# Editing a minibinder against a Caballeronia sensor kinase

A tyrosine on one of the target's helices is the landmark of this site, offering both an aromatic ring to pack against and a hydroxyl to hydrogen-bond with. Around it lie a leucine, a methionine, several glycines and a scattering of charged and polar side chains. The target is a two-component regulator histidine sensor kinase from Caballeronia, and the sequence here may be just one domain of it.

Target sequence: MMFLFVEDDENVAAAFAELAASLGHRADIARTGGEALQMAGQTRYDTVFMDIGLPDMDGRKLCEYIRCAGASNDACIVAVTGNQDFDAATSVQFDGCLRKPVTASQLTGTIDRC

Starting minibinder, 63 residues: NSMSAKEAFKKLFELGNKYMKASKEEREKIKKELEELVKQIKDEEDKRLGEAYIKFVIKDANQ

Predicted structure:
């Protein structure tokens, strides 16, 4: 499968890419919301994993714009957070939610629910 | 005369895809179209996001 991981921390992004590769998937990395929109607008991803603490925009806006048009408009969009307080209002826009650090079982379980 | 952010990003994605496939001469014309489209966005946060999108389209095309 083709994944887009939206994450500004280089070490977290590299760990996700290694995890995805170990499971037979390919992951591309976007470090900002603008980069994610360019990549998702021009490449079709099966799943977008989005850190909701992006430095340049609200993750809810990013989700909205990816869904409205472009190559990834039908992607499963999963919020990724560093805490457990991700609220229901934010989760309504996303197809799923993961807590960092992301494990193989979390990744597999999320893909199956998409 | 102003465009909703959703309409703007829909058109930005279309023009960005054309930019990636275009010749160097055509890219200059499309870049101007992208820039004019972003000027029509009223919300400053969405405008900055549109500007960042254009920057990354150009960056990717030059790789």
């Amino acid at each position: 499968m083709m994944f887009l991981f939206v994450e500004d921390d280089e070490n977290v992004a590299a760990a996700f890419a290694e995890l995805a590769a170990s499971l037979g998937h390919r992951a591309d990395i976007a470090r900002t919301g603008g980069e994610a929109l360019q990549m998702a607008g021009q490449t079709r991803y099966d799943t977008v994993f989005m850190d909701i603490g992006l430095p340049d925009m609200d993750g809810r806006k990013l989700c909205e714009y990816i869904r409205c048009a472009g190559a990834s408009n039908d992607a499963c969009i999963v919020a990724v957070t560093g805490n457990q307080d991700f609220d229901a209002a934010t989760s309504v826009q996303f197809d799923g939610c993961l807590r960092k650090p992301v494990t193989a079982s979390q990744l597999t379980g999320t893909i199956d629910r998409c | 005369n102003s465009m909703s952010a959703k309409e703007a990003f829909k058109k930005l994605f279309e023009l960005g895809n054309k930019y990636m496939k275009a010749s160097k001469e055509e890219r200059e014309k499309i870049k101007k179209e992208l820039e004019e489209l972003v000027k029509q966005i009223k919300d400053e946060e969405d405008k900055r996001l549109g500007e960042a999108y254009i920057k990354f389209v150009i960056k990717d095309a030059n790789q």

Every structure here is modelled, and every verdict on binding is a prediction drawn from that model rather than a measurement.

The binder meets the target mainly through helices 1 and 3. Its Ala5, Lys6, Phe9, Phe13, Asp46 and Leu49 surround the target's Tyr65, while its Asp43, Glu45 and Asp46 form salt bridges with the target's Lys61. Each step makes one edit to the incumbent, meaning the best binder so far.

## 1. Leucine in place of Lys10

Introduce leucine in place of Lys10 and what you get is a large decline in predicted binding. Lys10, on helix 1, rests against the target's Ala69, and with leucine there the binder has no reliable placement on the target. Leucine would seem a reasonable neighbor for alanine, so that contact doesn't explain the loss.

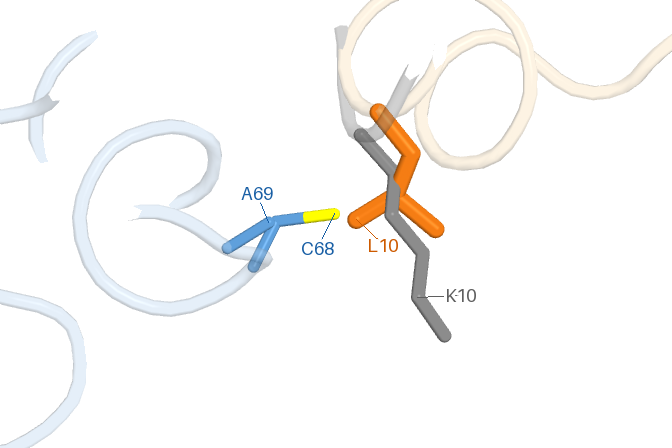
Leucine (orange) in place of the binder's Lys10 (gray), with the target's Cys68 and Ala69 in blue. Only one of the repeated predictions is pictured each time, with dashes for its possible hydrogen bonds; some don't hold up in repeat predictions, and the text doesn't count them.

## 2. Glutamate in place of Tyr53

Taken alone, the variant with glutamate in place of Tyr53 is predicted to bind far less tightly than the incumbent. The tyrosine, on helix 3, covers the target's Leu37 and Gln38, whereas the variant yields no trustworthy complex. Replacing a broad ring with a charge beside a hydrophobic leucine is the likely problem.

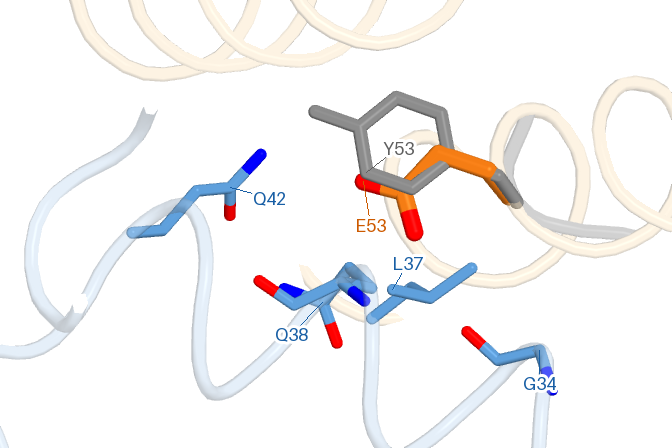
Glutamate in place of Tyr53, laid onto the incumbent's pose, with target residues Gly34, Leu37, Gln38 and Gln42.

## 3. Methionine in place of Phe56

With methionine in place of Phe56, the binder is expected to bind much more loosely. Phe56, on helix 3, lies over the target's Gly34, Glu35 and Gln38, where glycine's lack of a side chain lets a ring approach the backbone. Methionine leaves the docking uncertain, which suggests that being hydrophobic is not enough here.

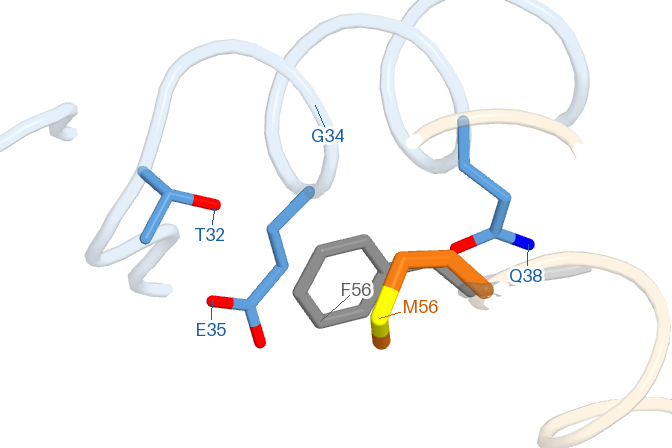
Methionine in place of Phe56, with target residues Thr32, Gly34, Glu35 and Gln38.

## 4. Arginine in place of Phe56

Predicted affinity with arginine in place of Phe56 falls sharply relative to the incumbent. You might imagine arginine pairing with the target's Glu35, but the model finds no convincing arrangement that would support such a salt bridge in exchange for the ring's packing.

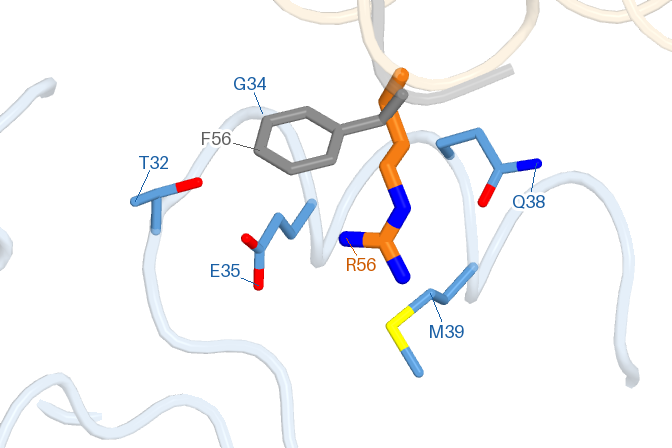
Arginine in place of Phe56, with target residues Thr32, Gly34, Glu35, Gln38 and Met39.

## 5. Isoleucine in place of Phe56

Were the binder to take on isoleucine in place of Phe56, the predicted result would be a heavy loss of binding. The ring over the target's Gly34, Glu35 and Gln38 is gone, and the binder's position is again unresolved. Isoleucine, like methionine and arginine, may fit this shallow surface poorly.

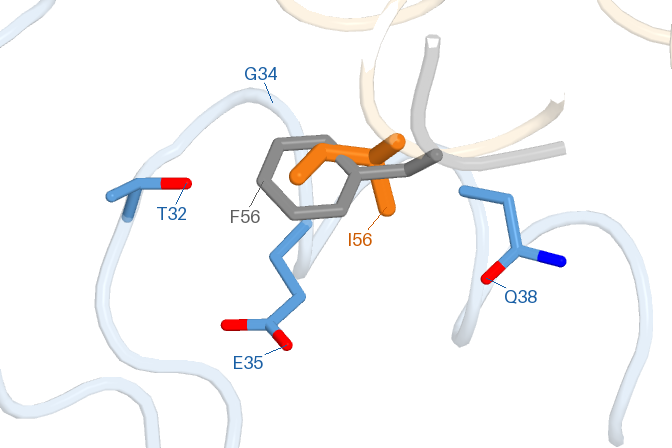
Isoleucine in place of Phe56, with target residues Thr32, Gly34, Glu35 and Gln38.

## 6. Valine in place of Phe13

In this model, valine in place of Phe13 appears to leave the binder better at binding the target. From helix 1, phenylalanine reaches the target's Leu37, Gly41, Tyr65 and Ala69, while valine keeps only Leu37 and Ala69. Losing contacts doesn't itself explain a gain, though a smaller hydrophobic group may let the helix sit more comfortably. Val13 is carried forward in the new incumbent.

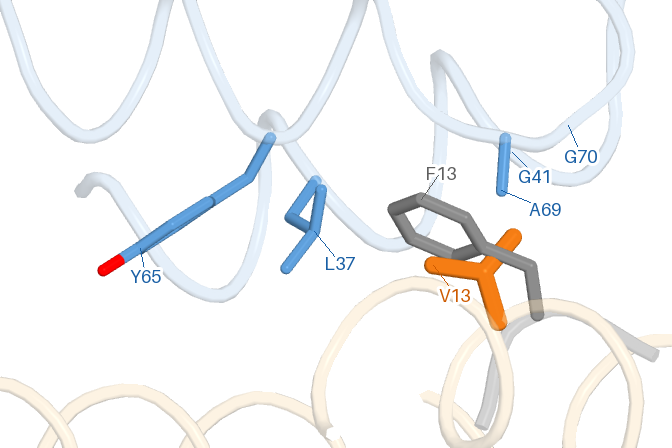
Valine in place of Phe13, with target residues Leu37, Gly41, Tyr65, Ala69 and Gly70.

## 7. Phenylalanine in place of Leu49

Put phenylalanine in place of Leu49 and you get a steep decline in computed binding. In the incumbent, this helix 3 leucine touches the target's Gly33 and Tyr65. The ring adds the target's Gly34, Leu37 and Met57, but the target's Lys61 loses its salt bridge with binder Asp43 and its packing with binder Asp46. The extra bulk plausibly gains local contact at the expense of the neighboring charged cluster.

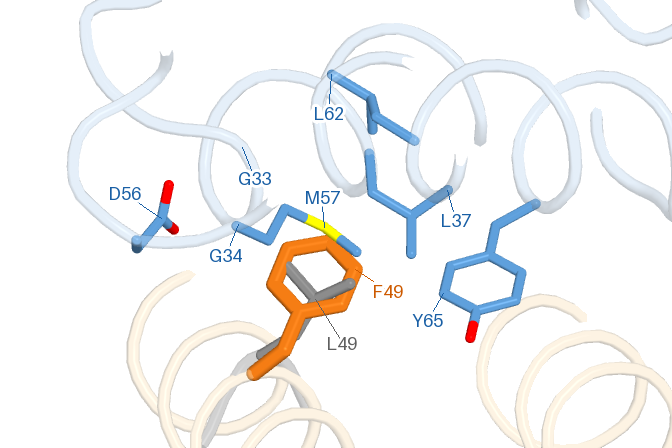
Phenylalanine in place of Leu49, with target residues including Gly33, Gly34, Leu37, Met57 and Tyr65.

## 8. Alanine in place of Lys6

The variant with alanine in place of Lys6 may well bind less tightly than the incumbent, going by the prediction. Lys6, on helix 1, lies along the target's Glu64 and Cys68, while alanine only grazes these and Tyr65. The loss probably reflects shorter reach, and perhaps the removal of a positive charge near that glutamate.

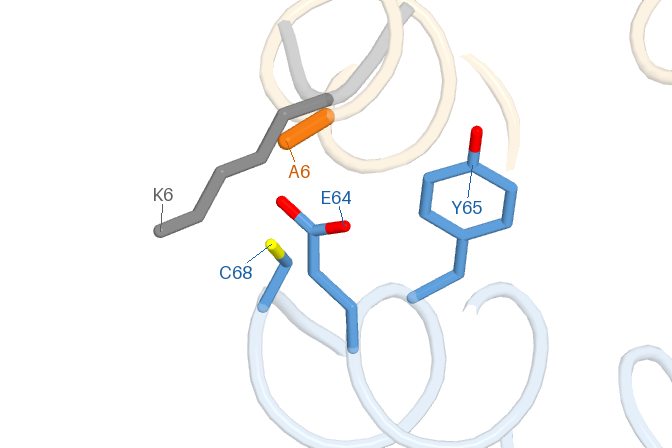
Alanine in place of Lys6, with target residues Glu64, Tyr65 and Cys68.

## 9. Tryptophan in place of Asp46

With tryptophan in place of Asp46, the modelled binder likely binds far more loosely. Asp46, on helix 3, nestles against the target's Lys61 and Tyr65, forming a salt bridge with the lysine and a hydrogen bond with the tyrosine. No dependable complex emerges with tryptophan, presumably because a bulky, uncharged ring cannot do the small carboxylate's work.

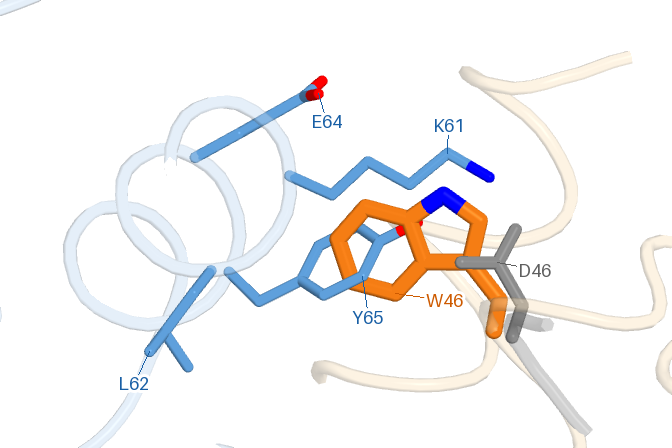
Tryptophan in place of Asp46, laid onto the incumbent's pose, with target residues Lys61, Leu62, Glu64 and Tyr65.

## 10. Glutamate in place of Lys6

Computed affinity with glutamate in place of Lys6 decreases relative to the incumbent. Lysine's packing against the target's Glu64 and Cys68 gives way to a negative charge close to Glu64. Repulsion is a reasonable suspect, but alanine also hurts, so losing the lysine may matter as much as adding the acid.

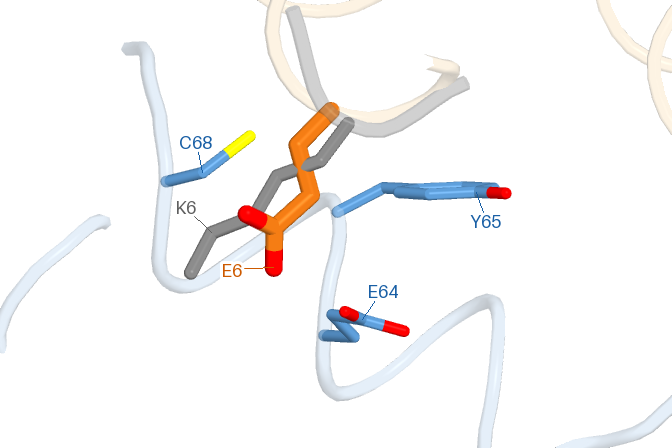
Glutamate in place of Lys6, with target residues Glu64, Tyr65 and Cys68.

## 11. Leucine in place of Val57

Were the binder to carry leucine in place of Val57, the expected result would be essentially no change in binding. Either side chain leans on the target's Gln38 from helix 3, so the extra carbon finds no new partner. The incumbent keeps valine.

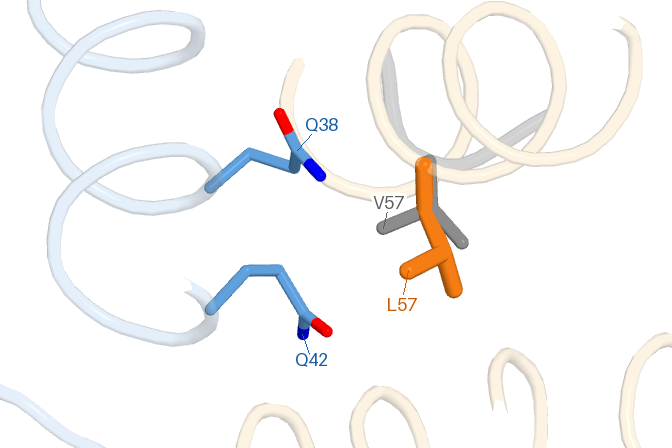
Leucine in place of Val57, with target residues Gln38 and Gln42.

## 12. Histidine in place of Gly16

In this model, histidine in place of Gly16 appears to leave the binder no better or worse at binding. The glycine, on helix 1, only brushes the target's Gln42, and histidine makes no consistent target contact. The binder also docks differently, so the tie doesn't show that histidine fits the original arrangement. Glycine stays.

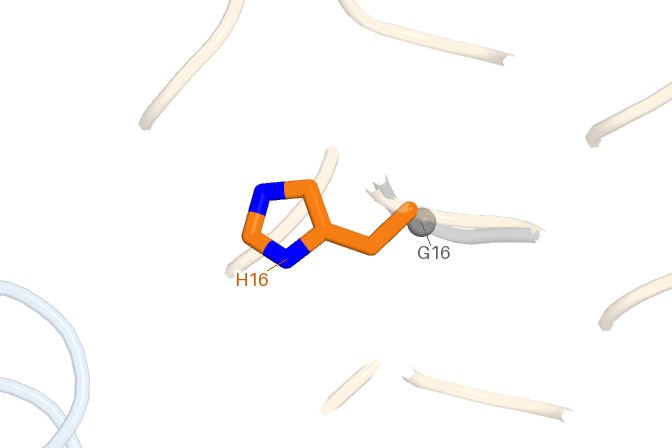
Histidine in place of Gly16, with the old binder laid onto the new pose and no target residue close enough to draw.

## 13. Lysine in place of Leu49

Introduce lysine in place of Leu49 and what you get is a large drop in predicted binding. Leucine fits against the target's Gly33 and Tyr65, while the lysine variant cannot be placed with any certainty. Burying a charge here is probably costly, and together with step 7 this suggests that both size and polarity matter.

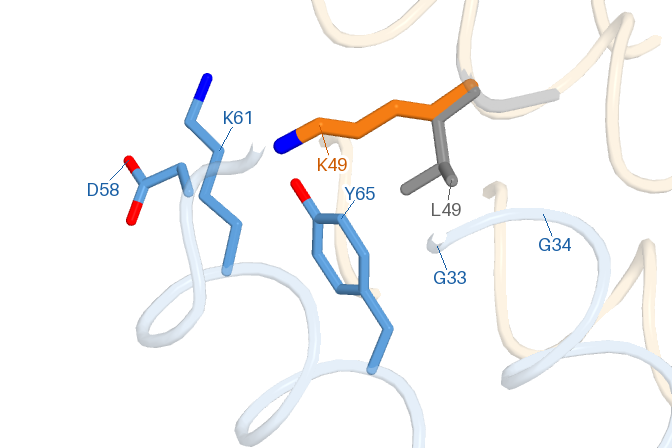
Lysine in place of Leu49, laid onto the incumbent's pose, with target residues Gly33, Gly34, Asp58, Lys61 and Tyr65.

## 14. Tyrosine in place of Glu45

Taken alone, tyrosine in place of Glu45 gives a variant predicted to bind far more tightly than the incumbent. Glu45, on helix 3, forms a salt bridge with the target's Lys61 but also sits near the target's negatively charged Asp58. Tyrosine instead packs against the target's Met57, Asp58 and Lys61 and hydrogen-bonds to the Asp58 backbone.

The gain plausibly combines relief of repulsion with these new contacts. Giving up the salt bridge may cost little because the binder's Asp43 and Asp46 still pair with that lysine. Tyr45 joins Val13 in the incumbent.

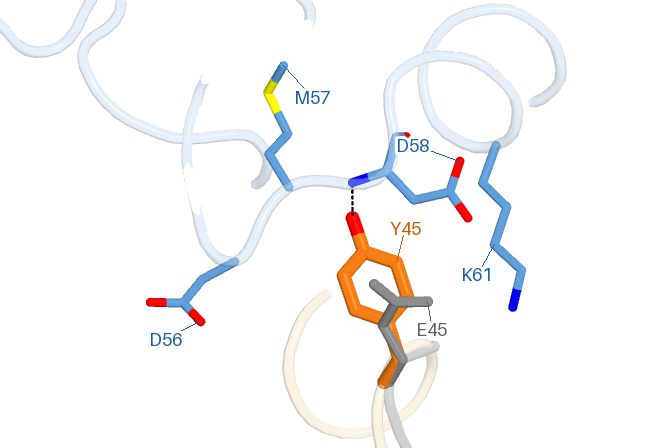
Tyrosine in place of Glu45, with target residues Asp56, Met57, Asp58 and Lys61.

## 15. Valine in place of Phe9

With valine in place of Phe9, the binder is expected to bind much more loosely. Both residues touch the target's Leu37 and Tyr65 from helix 1, but contacts change elsewhere. The binder's Lys10 and Asp46 stop packing against the target's Ala69 and Lys61, respectively, while its Lys6 gains a salt bridge with the target's Glu64. The large ring may help seat the wider interface.

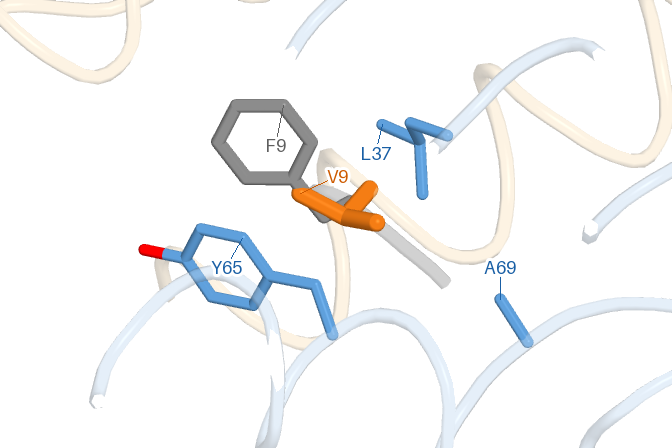
Valine in place of Phe9, with target residues Leu37, Tyr65 and Ala69.

## 16. Asparagine in place of Phe56

Predicted affinity with asparagine in place of Phe56 is roughly maintained relative to the incumbent. Asparagine keeps contact with the target's Glu35 and Gln38 and gives up Gly34, so a ring is not essential in this design. Its compact amide may suit those polar neighbors, or Val13 and Tyr45, absent in steps 3 to 5, may make the binder more forgiving. The incumbent retains phenylalanine.

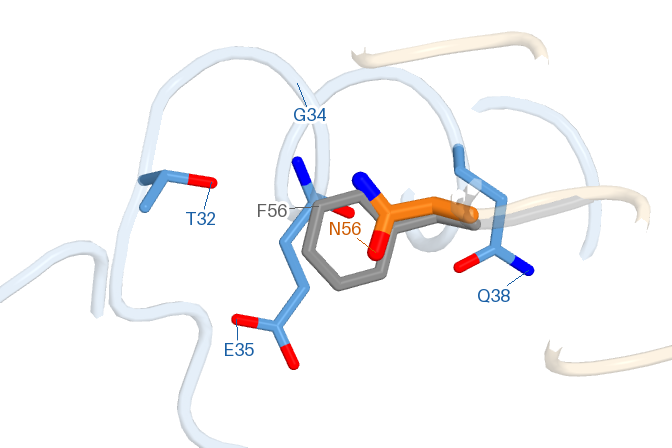
Asparagine in place of Phe56, with target residues Thr32, Gly34, Glu35 and Gln38.

## 17. Histidine in place of Val57

Were the binder to take on histidine in place of Val57, the computed result would be a severe loss of binding. Valine sits against the target's Gln38, whereas histidine leaves no well-defined docking. Since leucine is tolerated in step 11, the trouble may be the rigid, polar ring.

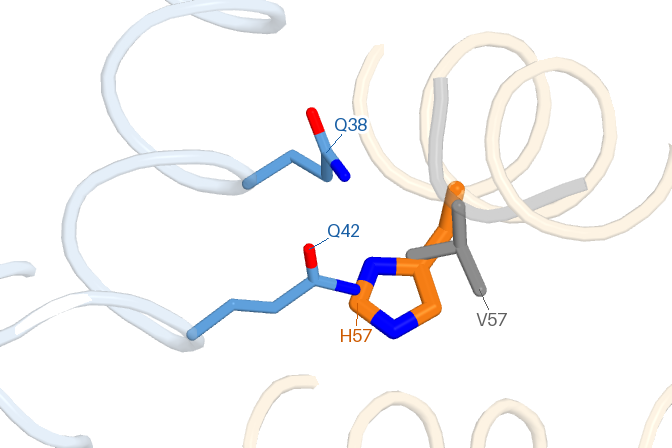
Histidine in place of Val57, with target residues Gln38 and Gln42.

## 18. Leucine in place of Lys10

In this model, leucine in place of Lys10, now alongside Val13 and Tyr45, appears to leave the binder far worse at binding. As in step 1, lysine touches the target's Ala69 and the variant has no credible placement. The preference holds in both backgrounds, though the contacts don't reveal why.

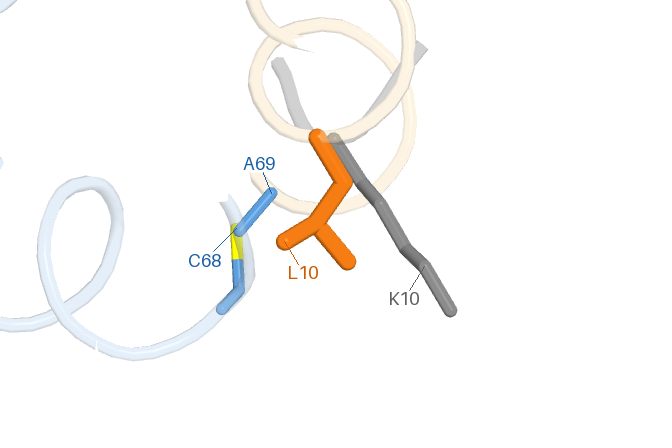
Leucine in place of Lys10, laid onto the incumbent's pose, with target residues Cys68 and Ala69.

## What this target wants from a binder

The best design overall has valine in place of Phe13 and tyrosine in place of Glu45. Its interface is modelled with confidence, and it is predicted to bind far better than the start.

Final sequence: NSMSAKEAFKKLVELGNKYMKASKEEREKIKKELEELVKQIKDEYDKRLGEAYIKFVIKDANQ

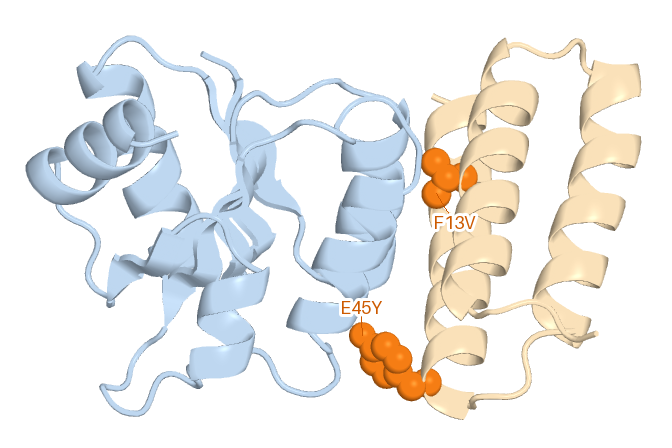
The whole final complex, with the target pale blue, the binder pale orange and the changed side chains, Val13 and Tyr45, as orange spheres.

The predictions favor carefully sized hydrophobic groups around the target's Leu37 and Tyr65: aromatic rings at binder positions 9 and 53, a compact valine at 13 and leucine at 49. They also favor binder Asp43 and Asp46 facing the target's Lys61, with Asp46 hydrogen-bonding to the central tyrosine, and binder Tyr45 beside the target's Met57 and Asp58.

Elsewhere on the binder, lysine is preferred at 6 and 10, and valine or leucine serves at 57. Phenylalanine is the safe choice at 56, with asparagine tolerated in the final background.

The predictions argue against placing acids beside the target's Asp58 or Glu64, putting charge at binder positions 49 or 53, introducing rings at 46, 49 or 57, and shrinking Phe9. Judge an edit by the whole interface, because a side chain that touches more of the target can still cost its neighbors their contacts.